# Nanobody variants against a U2A'/phosphoprotein 32 family A domain protein

The target is a U2A'/phosphoprotein 32 family A C-terminal domain-containing protein from Euteleostomi, possibly a single domain of it.

Target sequence: MCVKIRCRELNVNKNYFTSFKQLPKLPQIQHLSLAENNIMTLSGISDLRHTPLESLILKRNPCEFQESYRQHVFSSLPNLKILDGIPKLPEDCSPPDPSFLPRMCTVL

The site spans loops and helices, mainly target Asn37 to Ile45 and Arg60 to Glu67, with Tyr16, His72 and Ser76.

Starting nanobody: QLQLVESGGGLVQAGGSLRLSCTASGSADQMSWFRQGPGKEREFVAVISKSSGRYYYVDSVKGRFTISRDNAKNTLYLQMNSLKSEDTAVYYCAAAISASSSKIYWGKGTRVTVSS

Structure prediction before any mutation:
């Protein structure tokens, strides 16, 4: 298993991951693809917040079909630029919880 | 807290059909079907969203399985047609209440056996 300290790109599509907590430490990750896994919720996604992650692919996981999916991802990863091949959009900066109004969301 | 009860499994010959049901004790955001075949990892089969009606199927069941839900009854369905021996598995209903929830609720499963 790769130690992942130097890993900048990782593609683990078509596996059986159920959670972000199953990922190894990826302190240098820039591009991560988890398409077609079994991830049902975004629990543990904030562990990626302090990485240089630019692009994330989560399509074709059950979590994609949650209400406000893109807003939840970008709220948890405010520095993320691209989700599922689509750059952050203005509507992705709307808070998924009406009681939370983030002012730090940046559309690129 | 959320209880999920599956039904509709059984023994069926290849080419046959079964309809699975899963009744939830309350409302859930997305609901999905998973399955675990003999000696295999539990794998995702299909998912349907609560309000948009969006759905997705894994390629191996596309065109043969149909997922649907009745939100008024908190019930998830899986219509399985043209069954193959590789569809033999315990089928599980799964639900998440919201995107922020760390809790995934699972039913106990219903066994589907496809004989050739």
């Amino acid at each position: 298993m790769c130690v992942k300290i130097r890993c900048r790109e990782l593609n683990v599509n078509k596996n059986y991951f159920t959670s972000f907590k199953q990922l190894p430490k990826l302190p240098q990750i820039q591009h991560l693809s988890l398409a077609e896994n079994n991830i049902m919720t975004l629990s543990g996604i904030s562990d990626l917040r302090h990485t240089p992650l630019e692009s994330l692919i989560l399509k074709r996981n059950p979590c994609e079909f949650q209400e406000s999916y893109r807003q939840h991802v970008f709220s948890s990863l405010p520095n993320l630029k691209i989700l599922d091949g689509i750059p952050k959009l203005p509507e992705d900066c709307s808070p998924p919880d009406p009681s939370f109004l983030p002012r730090m969301c940046t559309v690129l | 807290q959320l209880q999920l009860v599956e039904s509709g499994g059984g023994l069926v010959q290849a080419g046959g059909s079964l309809r699975l049901s899963c009744t939830a004790s309350g409302s859930a955001d997305q609901m999905s079907w998973f399955r675990q075949g003999p000696g295999k990892e539990r794998e995702f089969v299909a998912v349907i969203s609560k309000s948009s009606g969006r759905y997705y199927y894994v390629d191996s069941v596309k065109g043969r399985f149909t997922i649907s839900r009745d939100n008024a009854k908190n019930t998830l369905y899986l219509q399985m047609n043209s069954l193959k021996s590789e569809d033999t598995a315990v089928y599980y209903c799964a639900a998440a209440i919201s995107a922020s929830s760390s809790k995934i609720y699972w039913g106990k499963g219903t066994r589907v056996t496809v004989s050739s």

Numbering is sequential along each chain and follows no antibody scheme. All structures, and all judgments of whether an edit strengthens, weakens or maintains binding, are computed rather than measured. Each mutant edits the baseline, the best nanobody so far, and is compared with it.

1. Ala94→Asn + Ser100→Pro + Ile104→Arg. Ala94 and Ile104 rest against target Met40, and Ser100 grazes target His72. The calculation strongly disfavors the mutant. No reliable pose emerges. Polar groups may suit the hydrophobic methionine poorly, or proline may distort the loop.

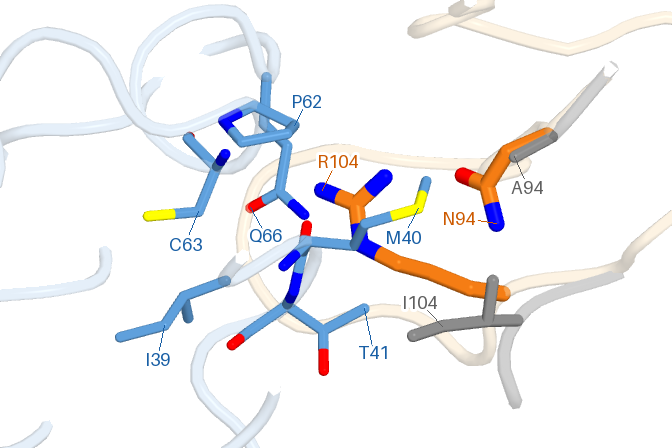
Ile104→Arg + Ala94→Asn overlaid on the baseline pose near target Met40, with old side chains gray, new ones orange and target residues blue. Dashes in these pictures mark polar contacts in a single prediction; the text goes by what most predictions agree on, which may be fewer bonds.

2. Tyr55→Ile + Ser101→Thr. Tyr55 hardly reaches target Phe65, while the Ser101 backbone hydrogen-bonds to target Thr41. Predicted binding is about the same, so the baseline stays. Ile55 remains peripheral. Thr101 adds packing against that threonine and keeps the bond, which needs no particular side-chain group.

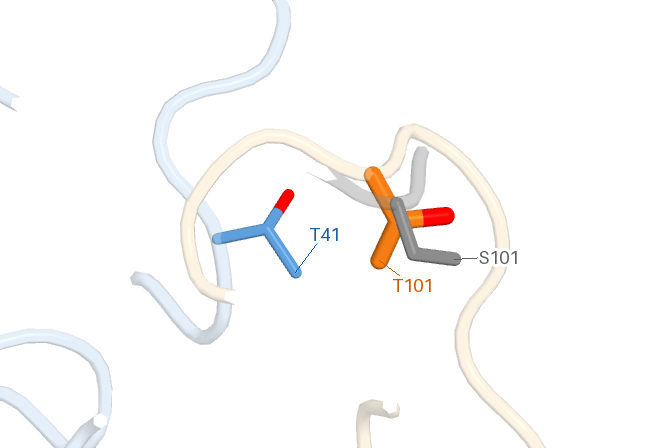
Ser101→Thr beside target Thr41.

3. Gln30→Asn + Ser32→Gly + Lys50→Trp. Gln30 hydrogen-bonds to the target Met40 backbone and lies against target Pro62, Phe65 and Gln66. Ser32 brushes target Met40, and Lys50 target Glu67. This combination is disfavored. Asn30 bonds to the target Pro62 backbone instead, Trp50 finds no lasting partner, and binder Asp29 loses target Glu67, suggesting a shifted loop.

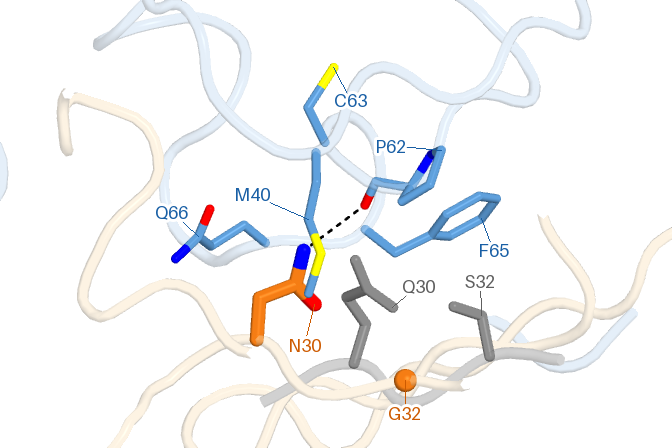
Gln30→Asn + Ser32→Gly near target Met40, Pro62 and Gln66.

4. Arg54→Lys + Tyr56→Glu. Arg54 forms a salt bridge with target Glu64, Tyr56 leans on target Arg60, and both contact target Phe65. The pair is heavily disfavored. The complex cannot be modelled confidently, perhaps because glutamate replaces an aromatic surface with charge beside the target's phenyl ring.

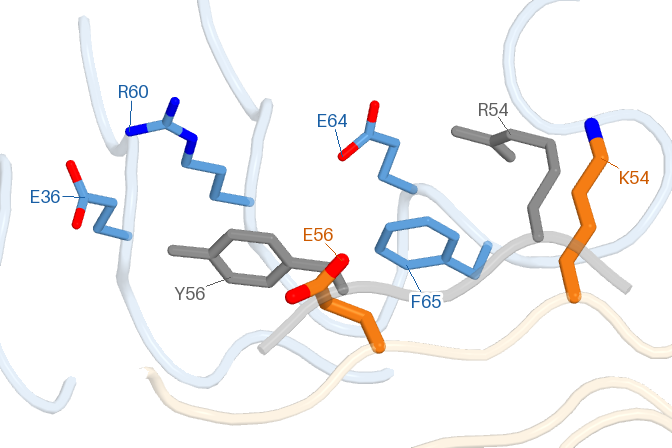
Arg54→Lys + Tyr56→Glu near target Arg60, Glu64 and Phe65.

5. Tyr55→Ile + Ala94→Ser + Ser102→Thr. Ala94 meets target Met40, Tyr55 skims target Phe65, and Ser102 skims target Thr41 and Ser43. The mutant is strongly disfavored and its pose uncertain. Since Ile55 is tolerated in mutant 2, suspicion falls on the new hydroxyl beside the methionine, or on Thr102.

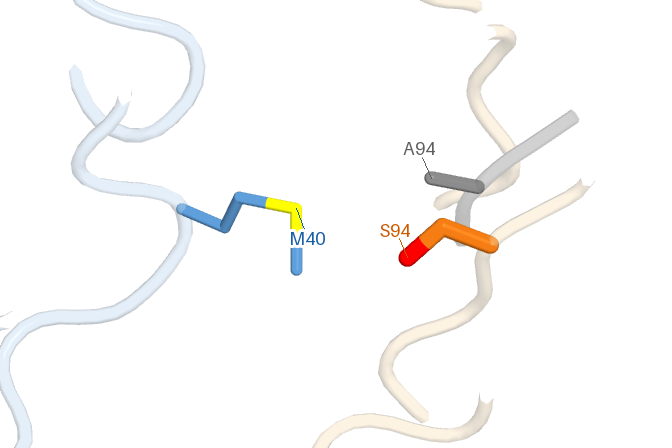
Ala94→Ser beside target Met40.

6. Ser49→Tyr + Lys50→Tyr. Ser49 sits against target Phe65, and Lys50 just reaches target Glu67. The calculation disfavors these edits. Tyr49 hydrogen-bonds to the target Pro62 backbone and adds contact with target Gln66, while Tyr50 holds nothing steadily. Binder Asp29 loses its target Gln66 packing and Glu67 bond, possibly through crowding.

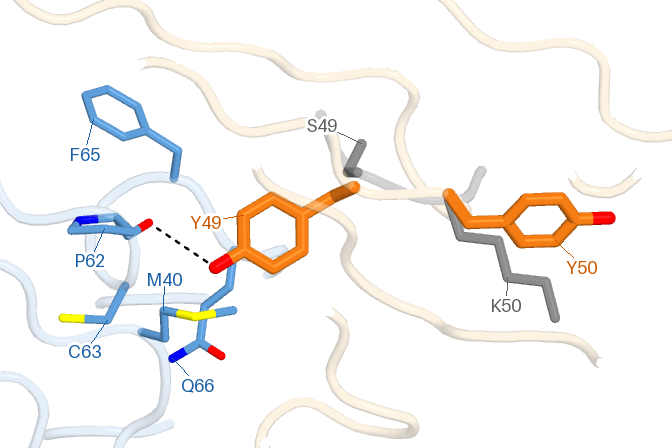
Ser49→Tyr + Lys50→Tyr near target Pro62, Phe65 and Gln66, with the baseline overlaid on the new pose.

7. Gln30→Trp + Ala96→Ser. Gln30 bonds to the target Met40 backbone, and Ala96 lightly touches target Met40, Thr41 and Gln66. The result is disfavored. Tryptophan packs broadly without that bond, Ser96 has no stable contact, and binder Ser101 loses its bond to target Thr41. Extra bulk apparently does not repay the lost bonds.

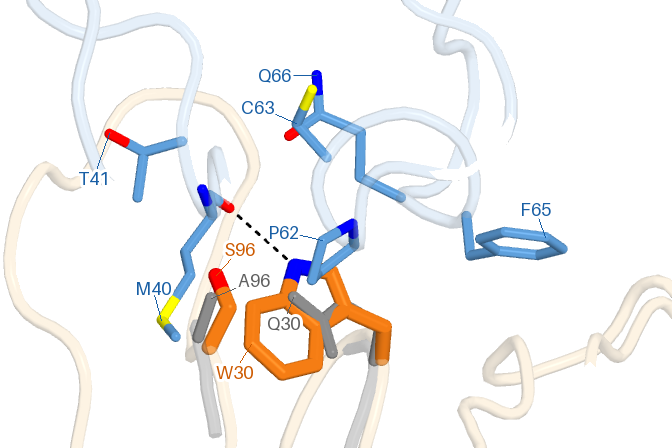
Gln30→Trp + Ala96→Ser near target Met40, Thr41 and Phe65.

8. Asp29→Tyr + Ser32→Gly + Lys103→Tyr. Asp29 contacts target Gln66 and bonds to the backbone of like-charged target Glu67. Ser32 grazes target Met40, and Lys103 has no regular partner. The calculation disfavors the set. Tyr29 keeps the bond and adds one to target His72, but binder Arg54 loses its salt bridge. Gly32, shared with mutant 3, may loosen the supporting strand.

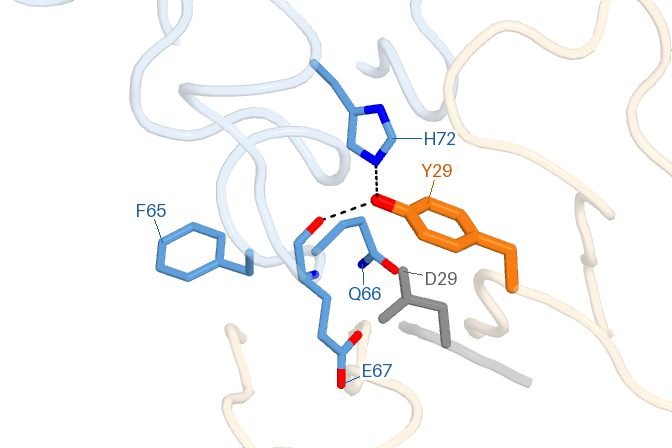
Asp29→Tyr near target Gln66, Glu67 and His72.

9. Tyr56→Phe + Ser100→Leu. Tyr56 lies against target Arg60 and Phe65, while Ser100 scarcely meets target His72. Favored by the calculation, this mutant becomes the baseline. Phe56 keeps both contacts without a hydroxyl, and Leu100 packs against target Leu42. The added hydrophobic contact may help, though neither edit is tested alone.

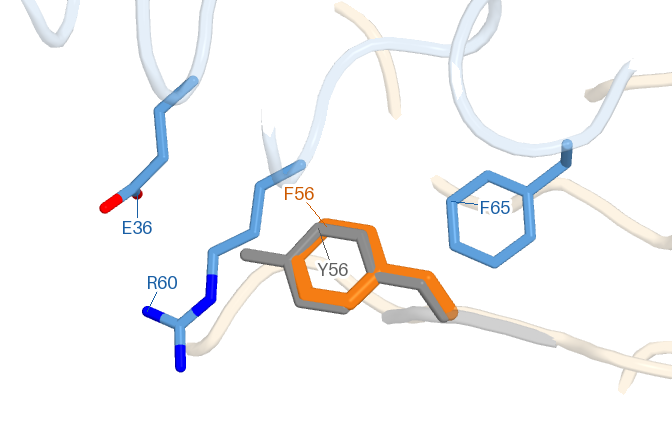
Tyr56→Phe near target Arg60 and Phe65.

10. Ser32→Lys + Ala96→Val + Ile97→Val. Ser32 and Ala96 have faint contacts around target Met40, and Ile97 has none that persist. The mutant is strongly disfavored, with no dependable pose. Larger side chains at binder positions 32 and 96 may not fit beside the methionine.

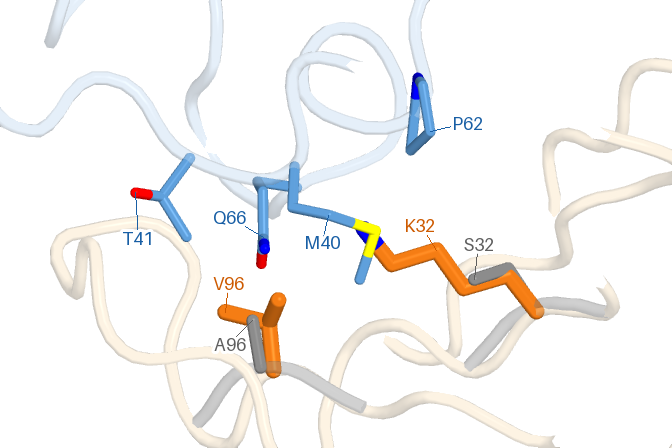
Ser32→Lys + Ala96→Val overlaid on the baseline pose near target Met40 and Gln66.

11. Ser32→Trp + Ser101→Asn. Ser32 borders target Met40, and Ser101 bonds through its backbone to target Thr41. The calculation heavily disfavors the pair. Placement on the target is uncertain. Crowding at binder position 32 would fit mutant 10, although Asn101 could contribute.

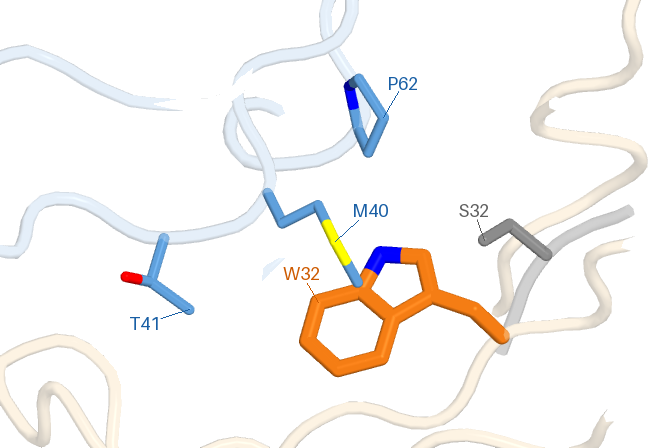
Ser32→Trp near target Met40, Thr41 and Pro62.

12. Asp29→Tyr + Gln30→Asn + Ser98→Ala. Asp29 contacts target Gln66 and Glu67, Gln30 now bonds to the target Met40 and Pro62 backbones, and Ser98 brushes target Thr41 and Gln66. The set is favored and carried forward. Tyr29 and Asn30 keep the bonds to target Glu67 and Met40, respectively, and the binder Lys50 and Ser52 backbones gain bonds to that glutamate. Relief of charge repulsion is a plausible reason. Tyr29 and Asn30 each accompany Gly32 in an earlier disfavored mutant, which casts further suspicion on the glycine.

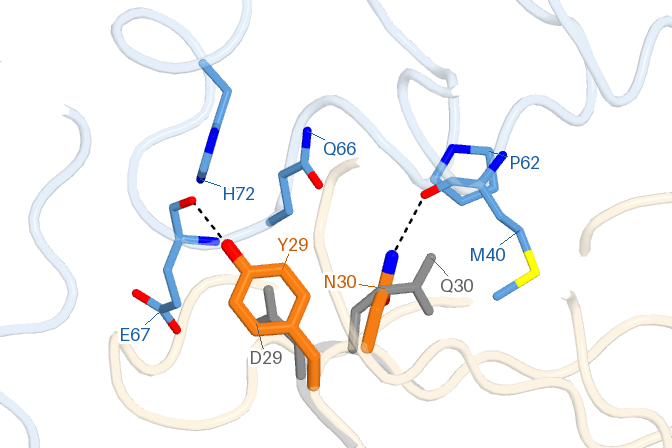
Asp29→Tyr + Gln30→Asn near target Met40 and Glu67, with the preceding baseline overlaid on the new pose.

13. Ser101→Thr + Ile104→Leu. Ser101 bonds to target Thr41, and Ile104 rests on target Met40. The calculation is essentially neutral, and neither edit is kept. Both contacts survive, probably because the replacements are chemically similar.

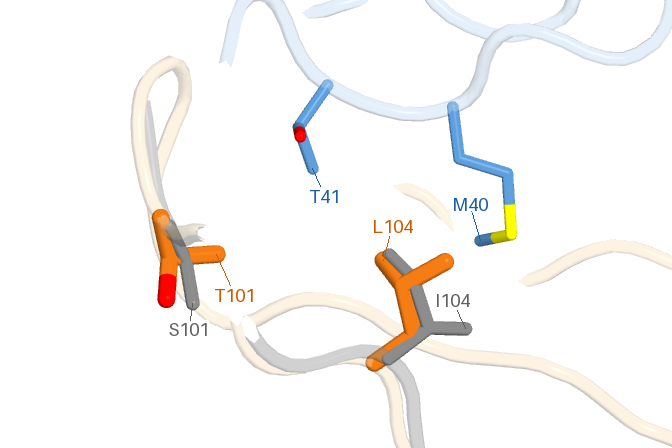
Ser101→Thr + Ile104→Leu beside target Met40 and Thr41.

14. Phe56→Tyr + Ala99→Leu. Phe56 contacts target Arg60 and Phe65. Ala99 touches target His72 and shares a backbone-to-backbone bond with target Leu42. Neither favored nor disfavored, the mutant leaves the baseline in place. These contacts persist, and Leu99 adds packing with target Leu42, Cys63 and Gln66. The lost bond between binder Lys50 and target Glu67 may offset this.

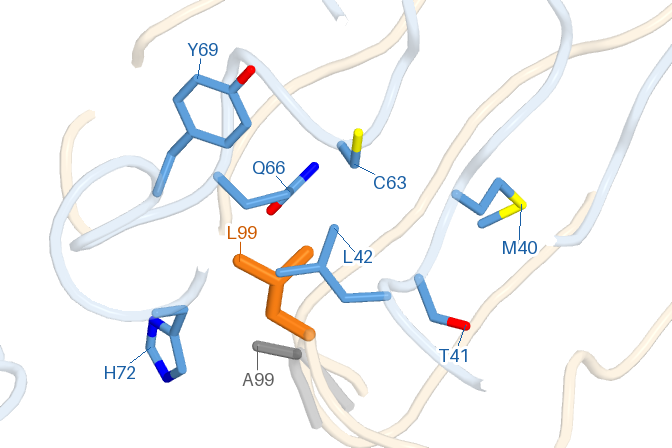
Ala99→Leu near target Leu42, Cys63, Gln66 and His72.

15. Asn30→Gln + Ile97→Leu. Asn30 bonds to the target Met40 backbone, while Ile97 makes no sustained contact. The calculation favors the pair, making it the baseline. Gln30 keeps the bond and adds packing against target Met40 and Gln66, plausibly through its longer reach. Leu97 still lacks a steady partner, so any contribution is likely indirect.

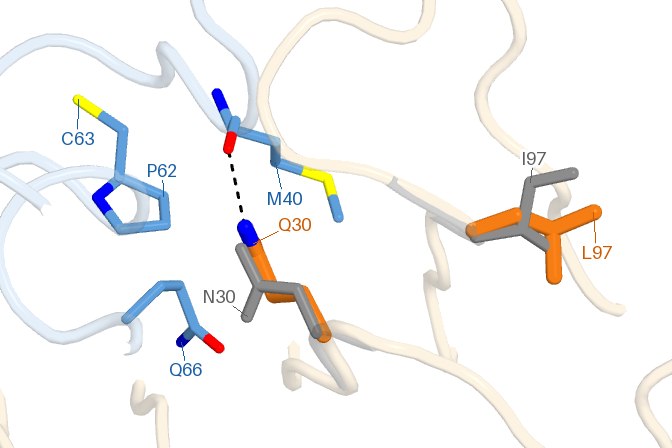
Asn30→Gln + Ile97→Leu with target Met40, Pro62 and Gln66.

16. Ser52→Tyr + Arg54→Ala. The Ser52 backbone bonds to target Glu67, while Arg54 bonds to the target Glu64 backbone and lies along target Phe65. This mutant is strongly disfavored. Tyr52 merely packs against the glutamate, and Ala54 falls out of contact. Losing both bonds and the arginine's packing probably explains the drop.

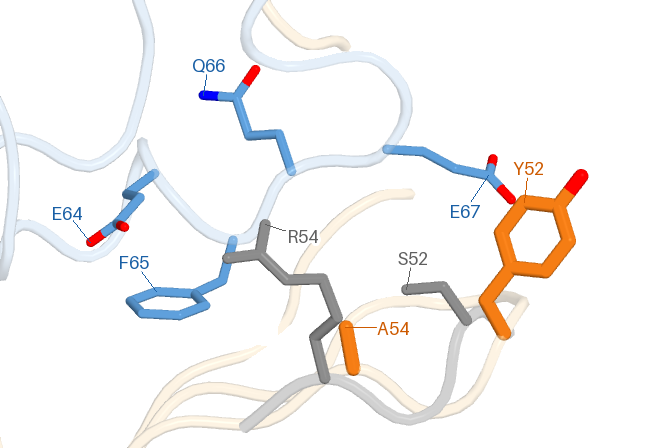
Ser52→Tyr + Arg54→Ala near target Glu64, Phe65 and Glu67.

17. Ala99→Val + Leu100→Asp. Both old residues engage target Leu42, and Ala99 also meets target His72. The calculation shows no clear preference, so the baseline stands. Val99 retains the backbone bond and adds packing on that leucine, perhaps compensating for Asp100, which only skims the surface.

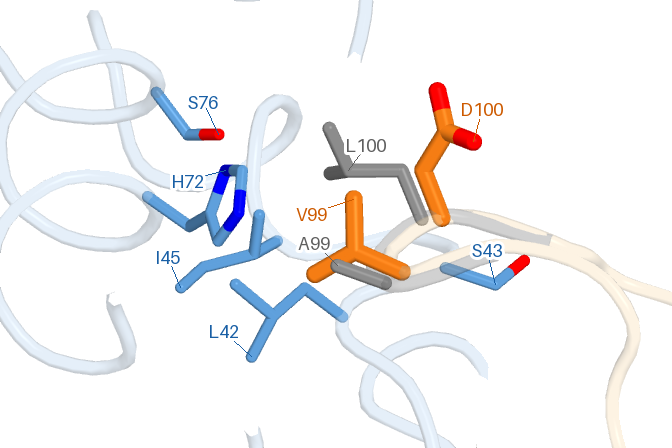
Ala99→Val + Leu100→Asp near target Leu42, Ser43 and His72.

18. Phe56→Leu + Ser101→Phe. Phe56 rests against target Arg60 and Phe65, and Ser101 bonds to target Thr41. The edits are disfavored by a wide margin. Without a trustworthy pose, either the lost ring at binder position 56 or the bulk at 101 could be responsible.

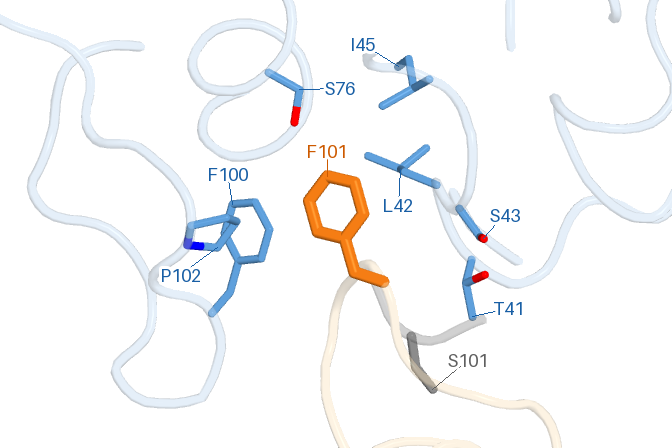
Ser101→Phe near target Thr41, Leu42 and Ser43.

## Final design

Mutant 15 is the best overall and is strongly favored over the start in predicted binding. It carries Asp29→Tyr + Tyr56→Phe + Ile97→Leu + Ser98→Ala + Ser100→Leu.

Final sequence: QLQLVESGGGLVQAGGSLRLSCTASGSAYQMSWFRQGPGKEREFVAVISKSSGRYFYVDSVKGRFTISRDNAKNTLYLQMNSLKSEDTAVYYCAAALAALSSKIYWGKGTRVTVSS

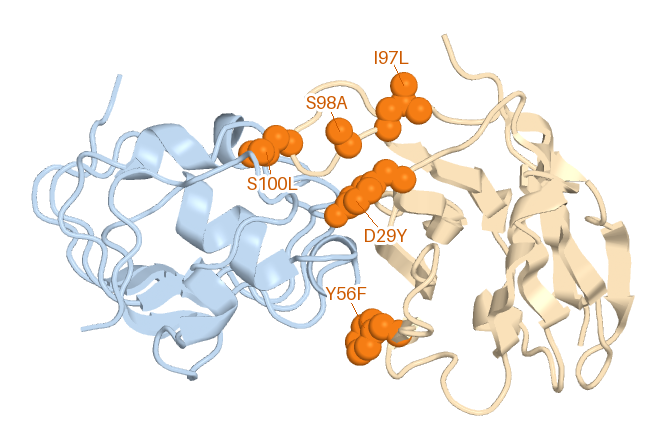
The final complex, with the target pale blue, the binder pale orange and side chains that differ from the start as orange spheres.

## What the predictions favor

Around target Met40, the predictions favor alanine at binder position 94, isoleucine or leucine at 104, serine at 32, and an amide at 30, probably glutamine, that bonds to the target backbone. At target Phe65, they favor binder Arg54 and either phenylalanine or tyrosine at 56. Near target Glu67, the preferred designs have uncharged Tyr29 and backbone hydrogen bonds from binder positions 50 to 52. Target Leu42 appears to accept hydrophobic packing from binder position 99 or 100, while serine or threonine at 101 maintains the bond to target Thr41.

Because the edits come in groups, the cautions are inferences. In the binder, the predictions argue against polar replacements at 94 and 104, glycine or large residues at 32, bulky aromatics at 30, 49 and 101, and removing the arginine at 54 or the ring at 56.